The target was a protein from an uncultured Spirochaetota bacterium, annotated as containing a putative pyridoxamine 5'-phosphate oxidase domain.

Target sequence: MRRGEREVRDKEALRDIIRSCDVCRVAFCTDSAPYIVPLSFGFSWDENLELYFHCALEGRKIDLMRSCDLVGFEMDSGQDLIKHEIACKWSTQYKSVIGAGRLRLIDDHEKKILYLNRIMEHYGYEGPGVYDPAVLRRTAVLRLDVTELSGKEKR

Starting minibinder sequence: MSKEEVVKKAKEYYEEFKEYVEKNKGDSSFELFQIDLMLMSLLPEVKDDEEIEDYIEDLIEEIMEEIIRRRRR

Predicted starting complex, target first:
């Protein structure tokens, strides 16, 4: 563990890190190297952490998750390079979480709206969304049921 | 929908995005998110044309970057 790094285990601290992240990088299983996709996301965390994503109805992500629904993910925020006149004293600040879980496609109309609203809320919109039904039907909504989660931060 | 029609709609949605950003300097992301969804809904129509698919995905990424920029303010 690098100097200044510490594990984050507290649920409220982990929630704060997740809230501060803009992008979730999801790693899909393949026969070879994992396929990693940066995705915008939303989340909710009552008893268990759920992450929400949207994507096109067809494509490599959809094919891969139907073959294997287990995914890994990473997100981070607050990364700054702290420059110093002496090169070996340069450092970084960051907060991150790494995890895994099972990804599922959500077909239920009302759940799709609910989860799209969670995504919008993450990016600053707090009212209910009114979505064009035709566009909504052609949008895939994914839910990641998180089963493993660990956090780190460096000041 | 033909490939030509898809490209035309993508350009129309992108012009809508640019007009929104020019006229609205606030923090609201709903209209931007909806434009993003409309672009995303076009991708199945062009999955066999990597060039058009990449074009649309680049537009989607640009919109998401604007949403993130507004969030960070």
């Amino acid at each position: 563990m690098r100097r200044g790094e510490r594990e984050v285990r507290d649920k409220e601290a982990l929630r704060d890190i997740i809230r501060s992240c803009d992008v979730c990088r999801v790693a899909f299983c393949t026969d070879s190297a994992p396929y990693i996709v940066p995705l915008s996301f939303g989340f909710s965390w009552d008893e268990n952490l759920e992450l929400y994503f949207h994507c096109a109805l067809e494509g490599r992500k959809i094919d891969l998750m139907r073959s294997c629904d287990l995914v890994g993910f990473e997100m981070d925020s607050g990364q700054d390079l702290i420059k110093h006149e002496i090169a070996c004293k340069w450092s970084t600040q960051y907060k991150s979480v790494i995890g895994a879980g099972r990804l599922r496609l959500i077909d239920d109309h009302e759940k799709k709206i609910l989860y799209l609203n969670r995504i919008m809320e993450h990016y600053g919109y707090e009212g209910p969304g009114v979505y064009d039904p035709a566009v909504l039907r052609r949008t895939a909504v994914l839910r990641l049921d998180v089963t493993e989660l660990s956090g780190k931060e460096k000041r | 929908m033909s490939k030509e029609e898809v490209v035309k709609k993508a350009k129309e949605y992108y012009e809508e995005f640019k007009e929104y950003v020019e006229k609205n300097k606030g923090d609201s992301s709903f209209e931007l998110f909806q434009i993003d969804l409309m672009l995303m809904s076009l991708l199945p129509e062009v999955k066999d044309d990597e060039e058009i698919e990449d074009y649309i995905e680049d537009l989607i990424e640009e919109i998401m970057e604007e949403i993130i920029r507004r969030r960070r303010r």

Every structure and outcome described here came from computational prediction rather than measurement.

The first round made the swap S29I in a binder loop, where Ser29 had hydrogen-bonded to the backbone of the target's Tyr123. With S29I applied, predicted binding was enhanced, and this variant became the running best. Ile29 lay against the target's Met120, Tyr123 and Tyr125, a patch that apparently rewarded nonpolar packing more than a hydrogen bond. Elsewhere, the binder's Asp36 gained a hydrogen bond to the target's His54.

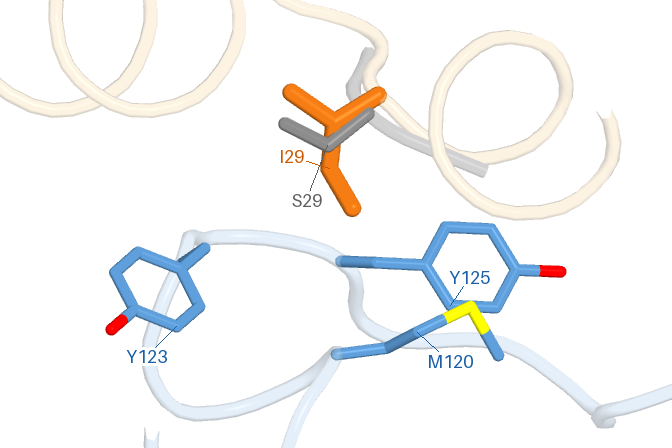
S29I beside the target's Met120, Tyr123 and Tyr125, with the old side chain gray, the new one orange and target residues blue. Dashes in these pictures mark polar contacts in a single prediction; the text follows the consensus of the predictions, so the two can differ.

Round two tested R71Q in the binder's third helix. Arg71 had formed a salt bridge with the target's Asp22, hydrogen-bonded to Arg19, Cys21 and His122, and rested against Tyr123. The predicted outcome, relative to the running best, was a loss, and the swap was dropped. Gln71 retained only the His122 backbone bond and the Tyr123 contact, probably because it lacked arginine's charge and reach.

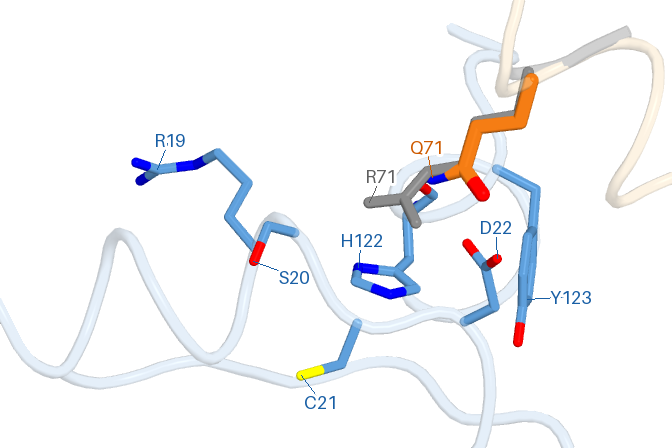
R71Q with the target's Arg19, Cys21, Asp22, His122 and Tyr123.

Round three introduced F33R in the second helix, where Phe33 had nestled among the target's His54, Leu116, Ile119, Met120 and Tyr131. The variant showed far poorer predicted binding and was discarded. It could not be placed reliably on the target, plausibly because this largely hydrophobic pocket could not accommodate a charge.

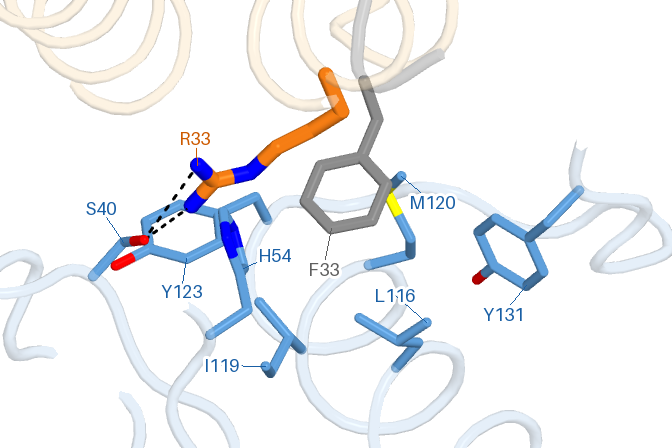
F33R with the target's His54, Leu116, Ile119, Met120 and Tyr131.

In round four, I29H replaced the isoleucine lying against the target's Met120, Tyr123 and Tyr125. What it produced was weaker modelled binding, so Ile29 stayed. His29 restored the backbone hydrogen bond to Tyr123 and touched Gly124, but gave up the isoleucine's packing. As with serine, a polar bond seemed a poor substitute.

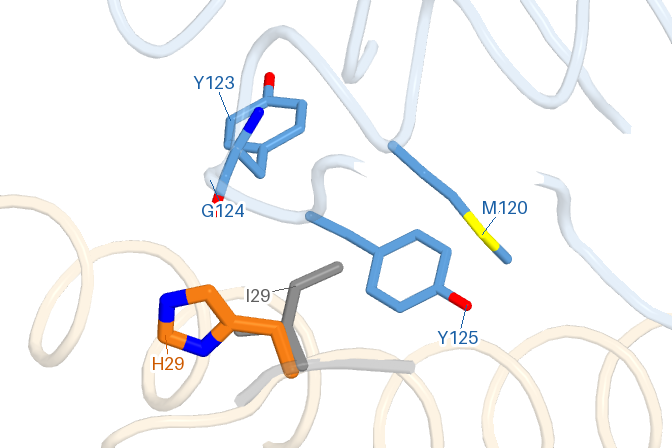
I29H with the target's Met120, Tyr123, Gly124 and Tyr125.

Round five applied F33Q to the phenylalanine in the pocket between the target's His54 and Met120. On introducing it, much looser binding was predicted, and it was rejected. Gln33 touched only Met120, while the binder's Asp36 and Glu45 lost their bonds to the target's His54 and Arg138, respectively. Even an uncharged polar group seemed unable to replace the ring.

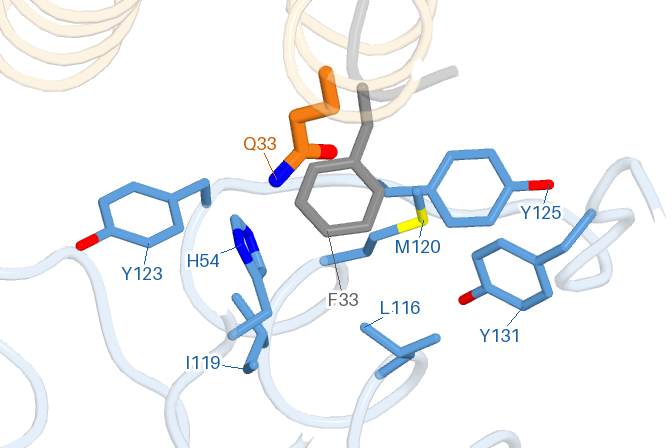
F33Q with the target's His54, Leu116, Ile119, Met120 and Tyr131.

Round six combined F33H, at the same pocket, with P44L, at a second-helix proline that grazed the target's Leu57, Glu58 and Arg138. Predicted affinity stood far below that of the running best, and neither swap was kept. No dependable bound arrangement emerged. Histidine's smaller, polar ring may have suited the pocket badly, but its effect could not be separated from that of P44L.

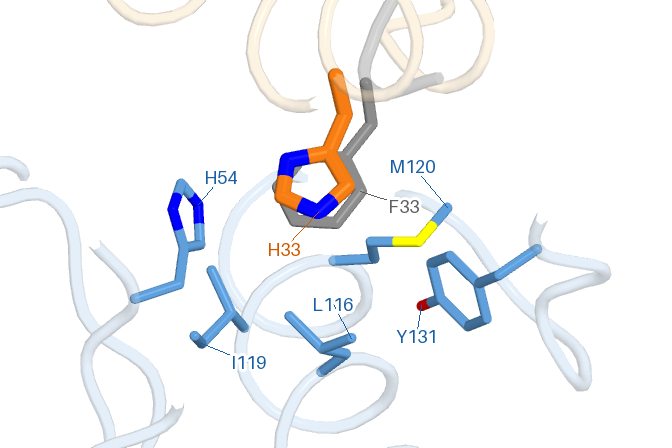
F33H with the target's His54, Leu116, Ile119, Met120 and Tyr131.

Round seven paired F33L, again at the pocket phenylalanine, with I67M, at a third-helix residue touching the target's Tyr123. With both applied, computed binding was greatly reduced, and the pair was abandoned. Met67 still met Tyr123, whereas Leu33 reached only Met120. Although F33L was not isolated, this suggested that the pocket needed a broad aromatic ring as well as hydrophobicity.

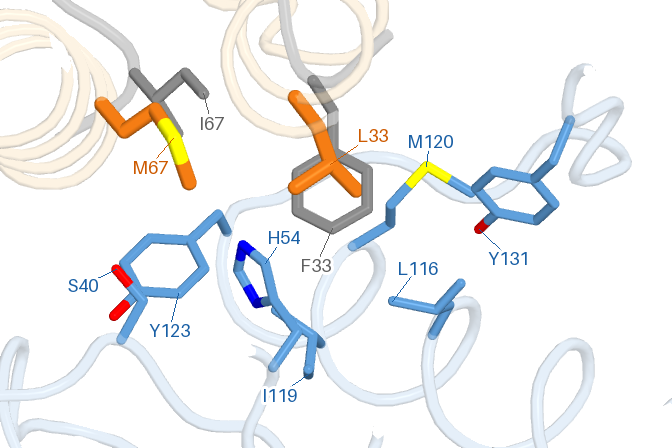
F33L and I67M with the target's His54, Leu116, Ile119, Met120, Tyr123 and Tyr131.

Round eight made D36F and I67V, changing the binder's hydrogen-bond partner for the target's His54 and its Tyr123-facing isoleucine. The predicted outcome was a large loss against the running best, which was retained. Phe36 leaned on His54 without the hydrogen bond, and Val67 still touched Tyr123. Either the missing bond or the smaller side chain at 67 could have been responsible.

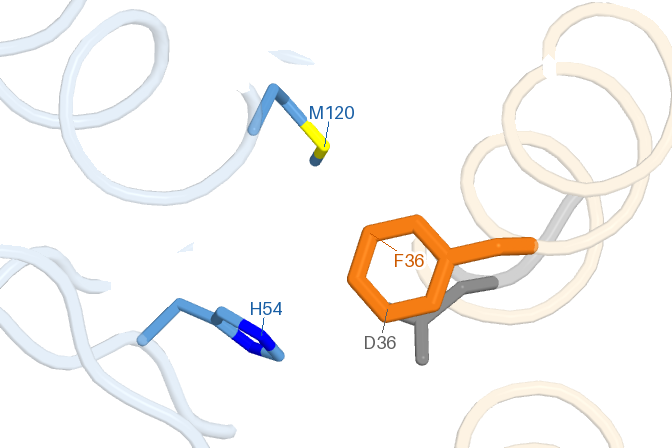
D36F with the target's His54 and Met120.

Round nine joined M40F to R71K. The binder's second-helix Met40 had covered the target's His54, Cys55 and Ala56, while Arg71 held the polar network around Asp22. The variant showed essentially unchanged predicted binding and was not adopted. Phe40 lost Ala56 and Lys71 lost His122, but lysine kept the Asp22 salt bridge and the Arg19 and Cys21 backbone bonds. Set beside R71Q, this suggested that a long, positive side chain was what mattered.

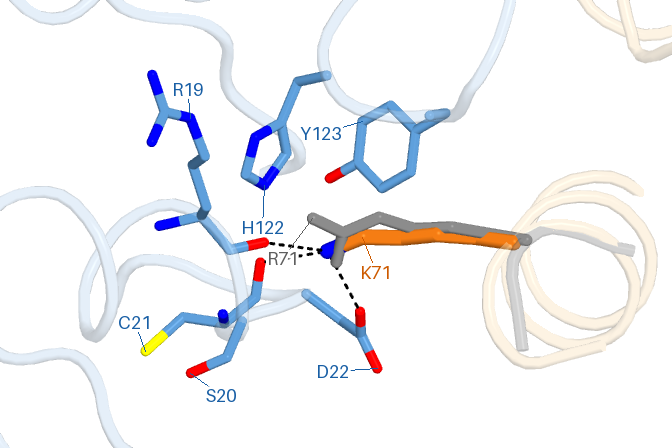
R71K with the target's Arg19, Cys21, Asp22, His122 and Tyr123.

Round ten tried Q34R, at a second-helix glutamine that only brushed the target's Met120, Val130 and Tyr131. What it produced was practically unaltered modelled binding, and Gln34 remained. Arg34 found no lasting partner, so one marginal side chain had presumably replaced another.

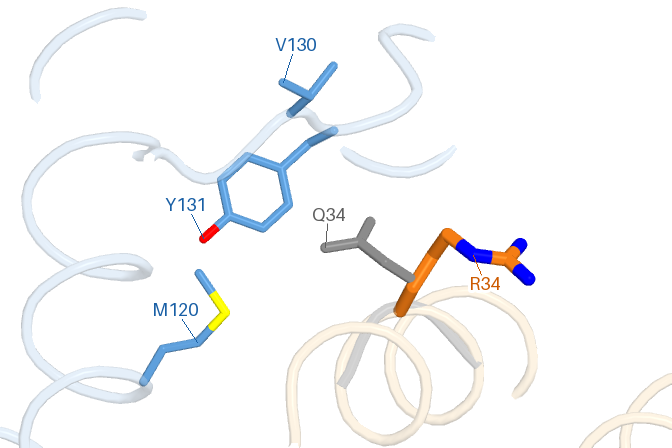
Q34R with the target's Met120, Val130 and Tyr131.

Round eleven brought together M40Q and E45D in the second helix. Met40 had lain along the target's strand from His54 to Ala56, and Glu45 had packed and salt-bridged against the target's Arg138. On introducing the pair, tighter binding was predicted, making this the running best. Gln40 touched only Cys55, and Asp45 kept just the salt bridge. These sparser contacts did not explain the gain, and neither swap could be credited alone.

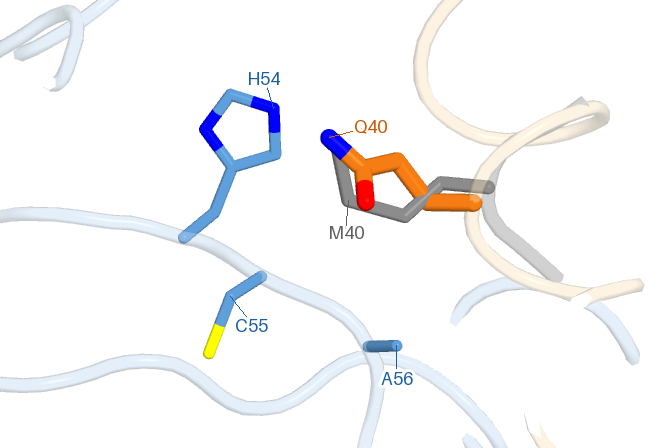
M40Q with the target's His54, Cys55 and Ala56.

Round twelve combined F33D, at the pocket phenylalanine, with Q40Y, at the glutamine touching the target's Cys55. Computed affinity fell far below that of the running best, and both were discarded. Tyr40 spanned His54 to Ala56. Asp33 bonded to His54 and touched Met120 but lost the rest of the pocket, and the binder's Ile29 lost much of its packing. A carboxylate in a hydrophobic site was the likelier cause, though it was not tested alone.

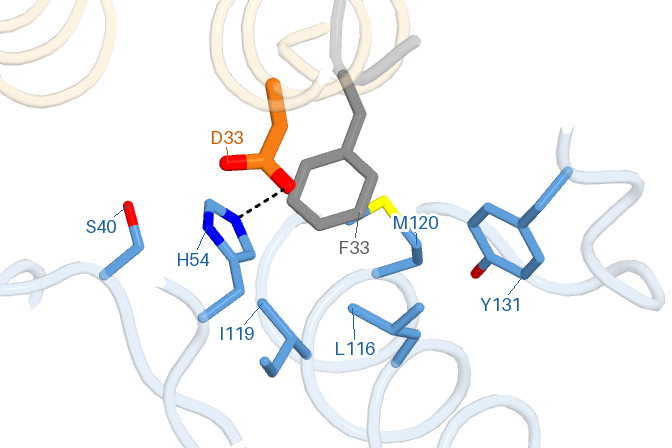
F33D with the target's His54, Leu116, Ile119, Met120 and Tyr131.

Round thirteen made Y14F, D36E and M64F. The binder's Tyr14, in the first helix, had no persistent target contact; Asp36 bonded to the target's His54; and Met64, in the third helix, touched the target's Ser40 and Tyr123. With these applied, predicted binding was enhanced, and all were carried forward. Phe14 stayed off the interface, Glu36 kept the His54 bond, and Phe64 additionally reached Val23. The binder's Gln40 now hydrogen-bonded to His54 and the Cys55 backbone. Fuller packing and these new bonds may both have helped, but no swap was isolated.

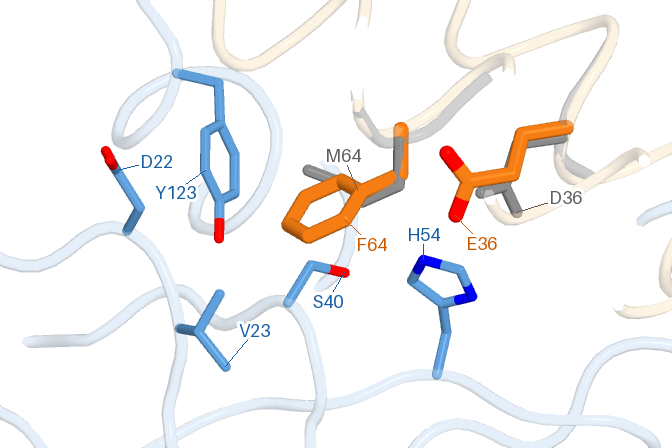
M64F and D36E with the target's Val23, Ser40, His54 and Tyr123.

Round fourteen tested Q34L, M38Q and K47Y. The binder's Gln34 by then rested on the target's Tyr131, second-helix Met38 skimmed Val135, and the loop residue Lys47 formed a salt bridge with Glu58. The predicted outcome was a loss relative to the running best, and the set was dropped. Leu34 and Gln38 made much the same contacts as their predecessors, while Tyr47 touched Glu58 without a charge pair. This round alone could not locate the cause.

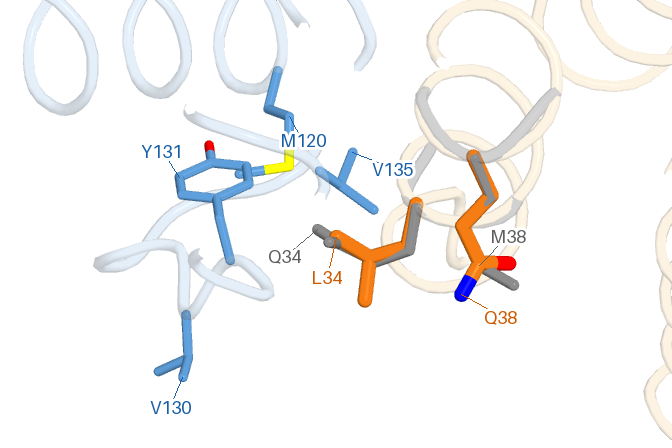
Q34L and M38Q with the target's Met120, Val130, Tyr131 and Val135.

Round fifteen took M38Q alone, at the methionine skimming the target's Val135. The variant showed about the same predicted binding and was not kept. Gln38 made equally faint contact, suggesting that this position contributed little.

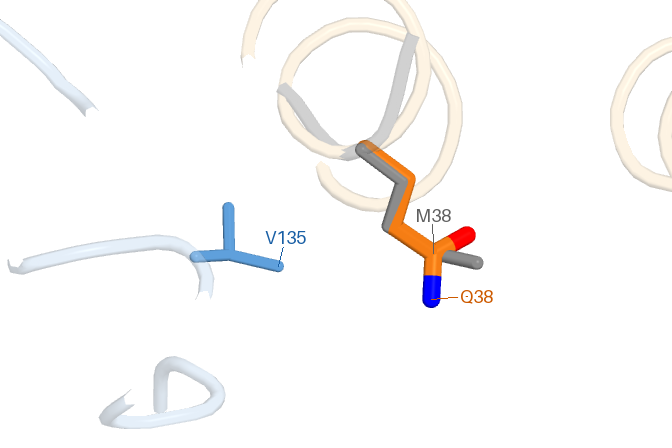
M38Q with the target's Val135.

Round sixteen combined F30E, K47Y and R72H. The binder's second-helix Phe30 had lain on the target's Met120 and Tyr125, while Lys47 and third-helix Arg72 formed salt bridges with Glu58 and Asp22, respectively. What the swaps produced was roughly unaltered modelled binding, so the running best stood. Glu30 kept both contacts, Tyr47 only grazed Glu58, and His72 hydrogen-bonded to Asp22. These positions appeared tolerant, although a new bond from the binder's Gln34 to the target's Val130 backbone may have offset losses.

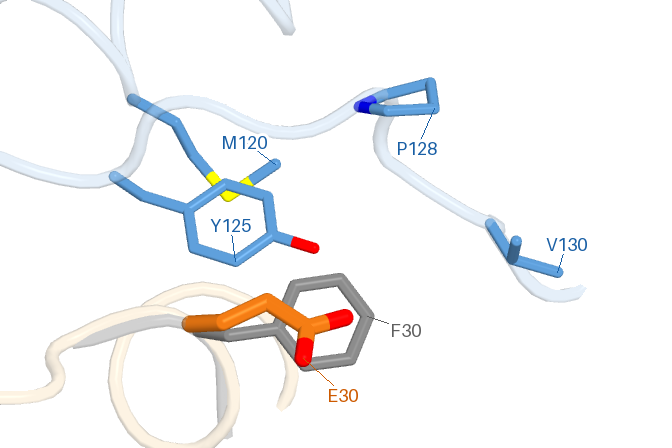
F30E with the target's Met120, Tyr125, Pro128 and Val130.

Round seventeen isolated K47Y, at the lysine paired with the target's Glu58. On introducing it, steady binding was predicted, and Lys47 was retained. Tyr47 lay against the target's Glu58 and Gly59 and hydrogen-bonded to Asp63, perhaps compensating for the salt bridge. Since M38Q and K47Y were each neutral alone, the loss in round fourteen probably arose from Q34L or from the combination.

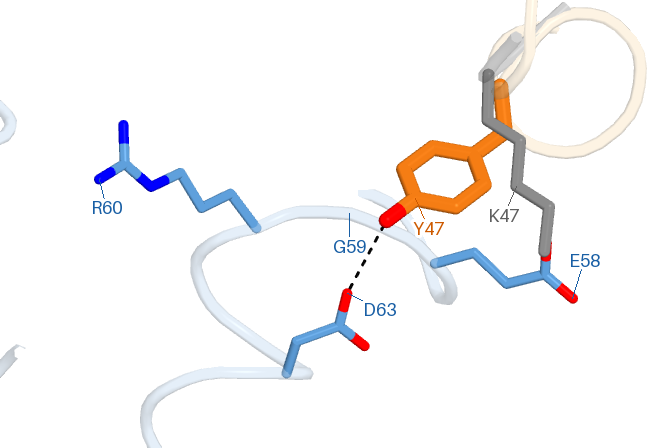
K47Y with the target's Glu58, Gly59, Arg60 and Asp63.

The best design overall came from round thirteen and carried Y14F, S29I, D36E, M40Q, E45D and M64F. Its interface was modelled confidently, and its predicted binding was far better than that of the starting design.

Final sequence: MSKEEVVKKAKEYFEEFKEYVEKNKGDSIFELFQIELMLQSLLPDVKDDEEIEDYIEDLIEEIFEEIIRRRRR

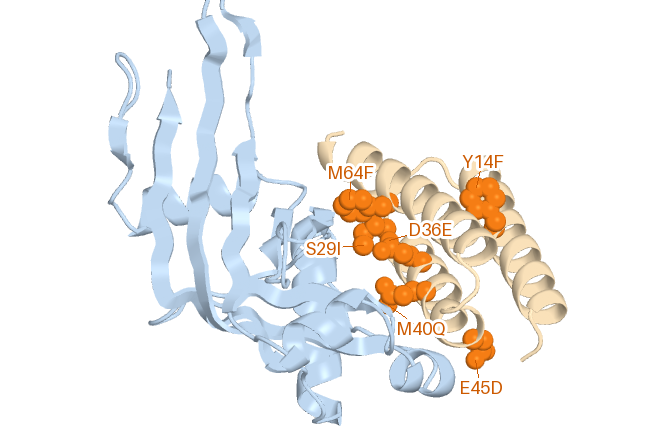
The final complex, with the target pale blue, the binder pale orange and side chains differing from the start shown as orange spheres.

Above all, the predictions favored phenylalanine at binder position 33, filling the pocket formed by the target's His54, Leu116, Ile119, Met120 and Tyr131. They also favored nonpolar isoleucine at 29, against Met120, Tyr123 and Tyr125, and a long, positive side chain at 71, facing Asp22. Support came only from combined swaps for hydrogen-bonding residues at 36 and 40 beside His54, aspartate at 45 opposite Arg138, and phenylalanine at 64 near Val23 and Tyr123. Binder positions 38 and 47, and probably 30 and 72, allowed more freedom. The changes to avoid were any of the tested replacements for Phe33, polar residues at 29, loss of the charge at 71 and, less certainly, phenylalanine at 36 or leucine at 34.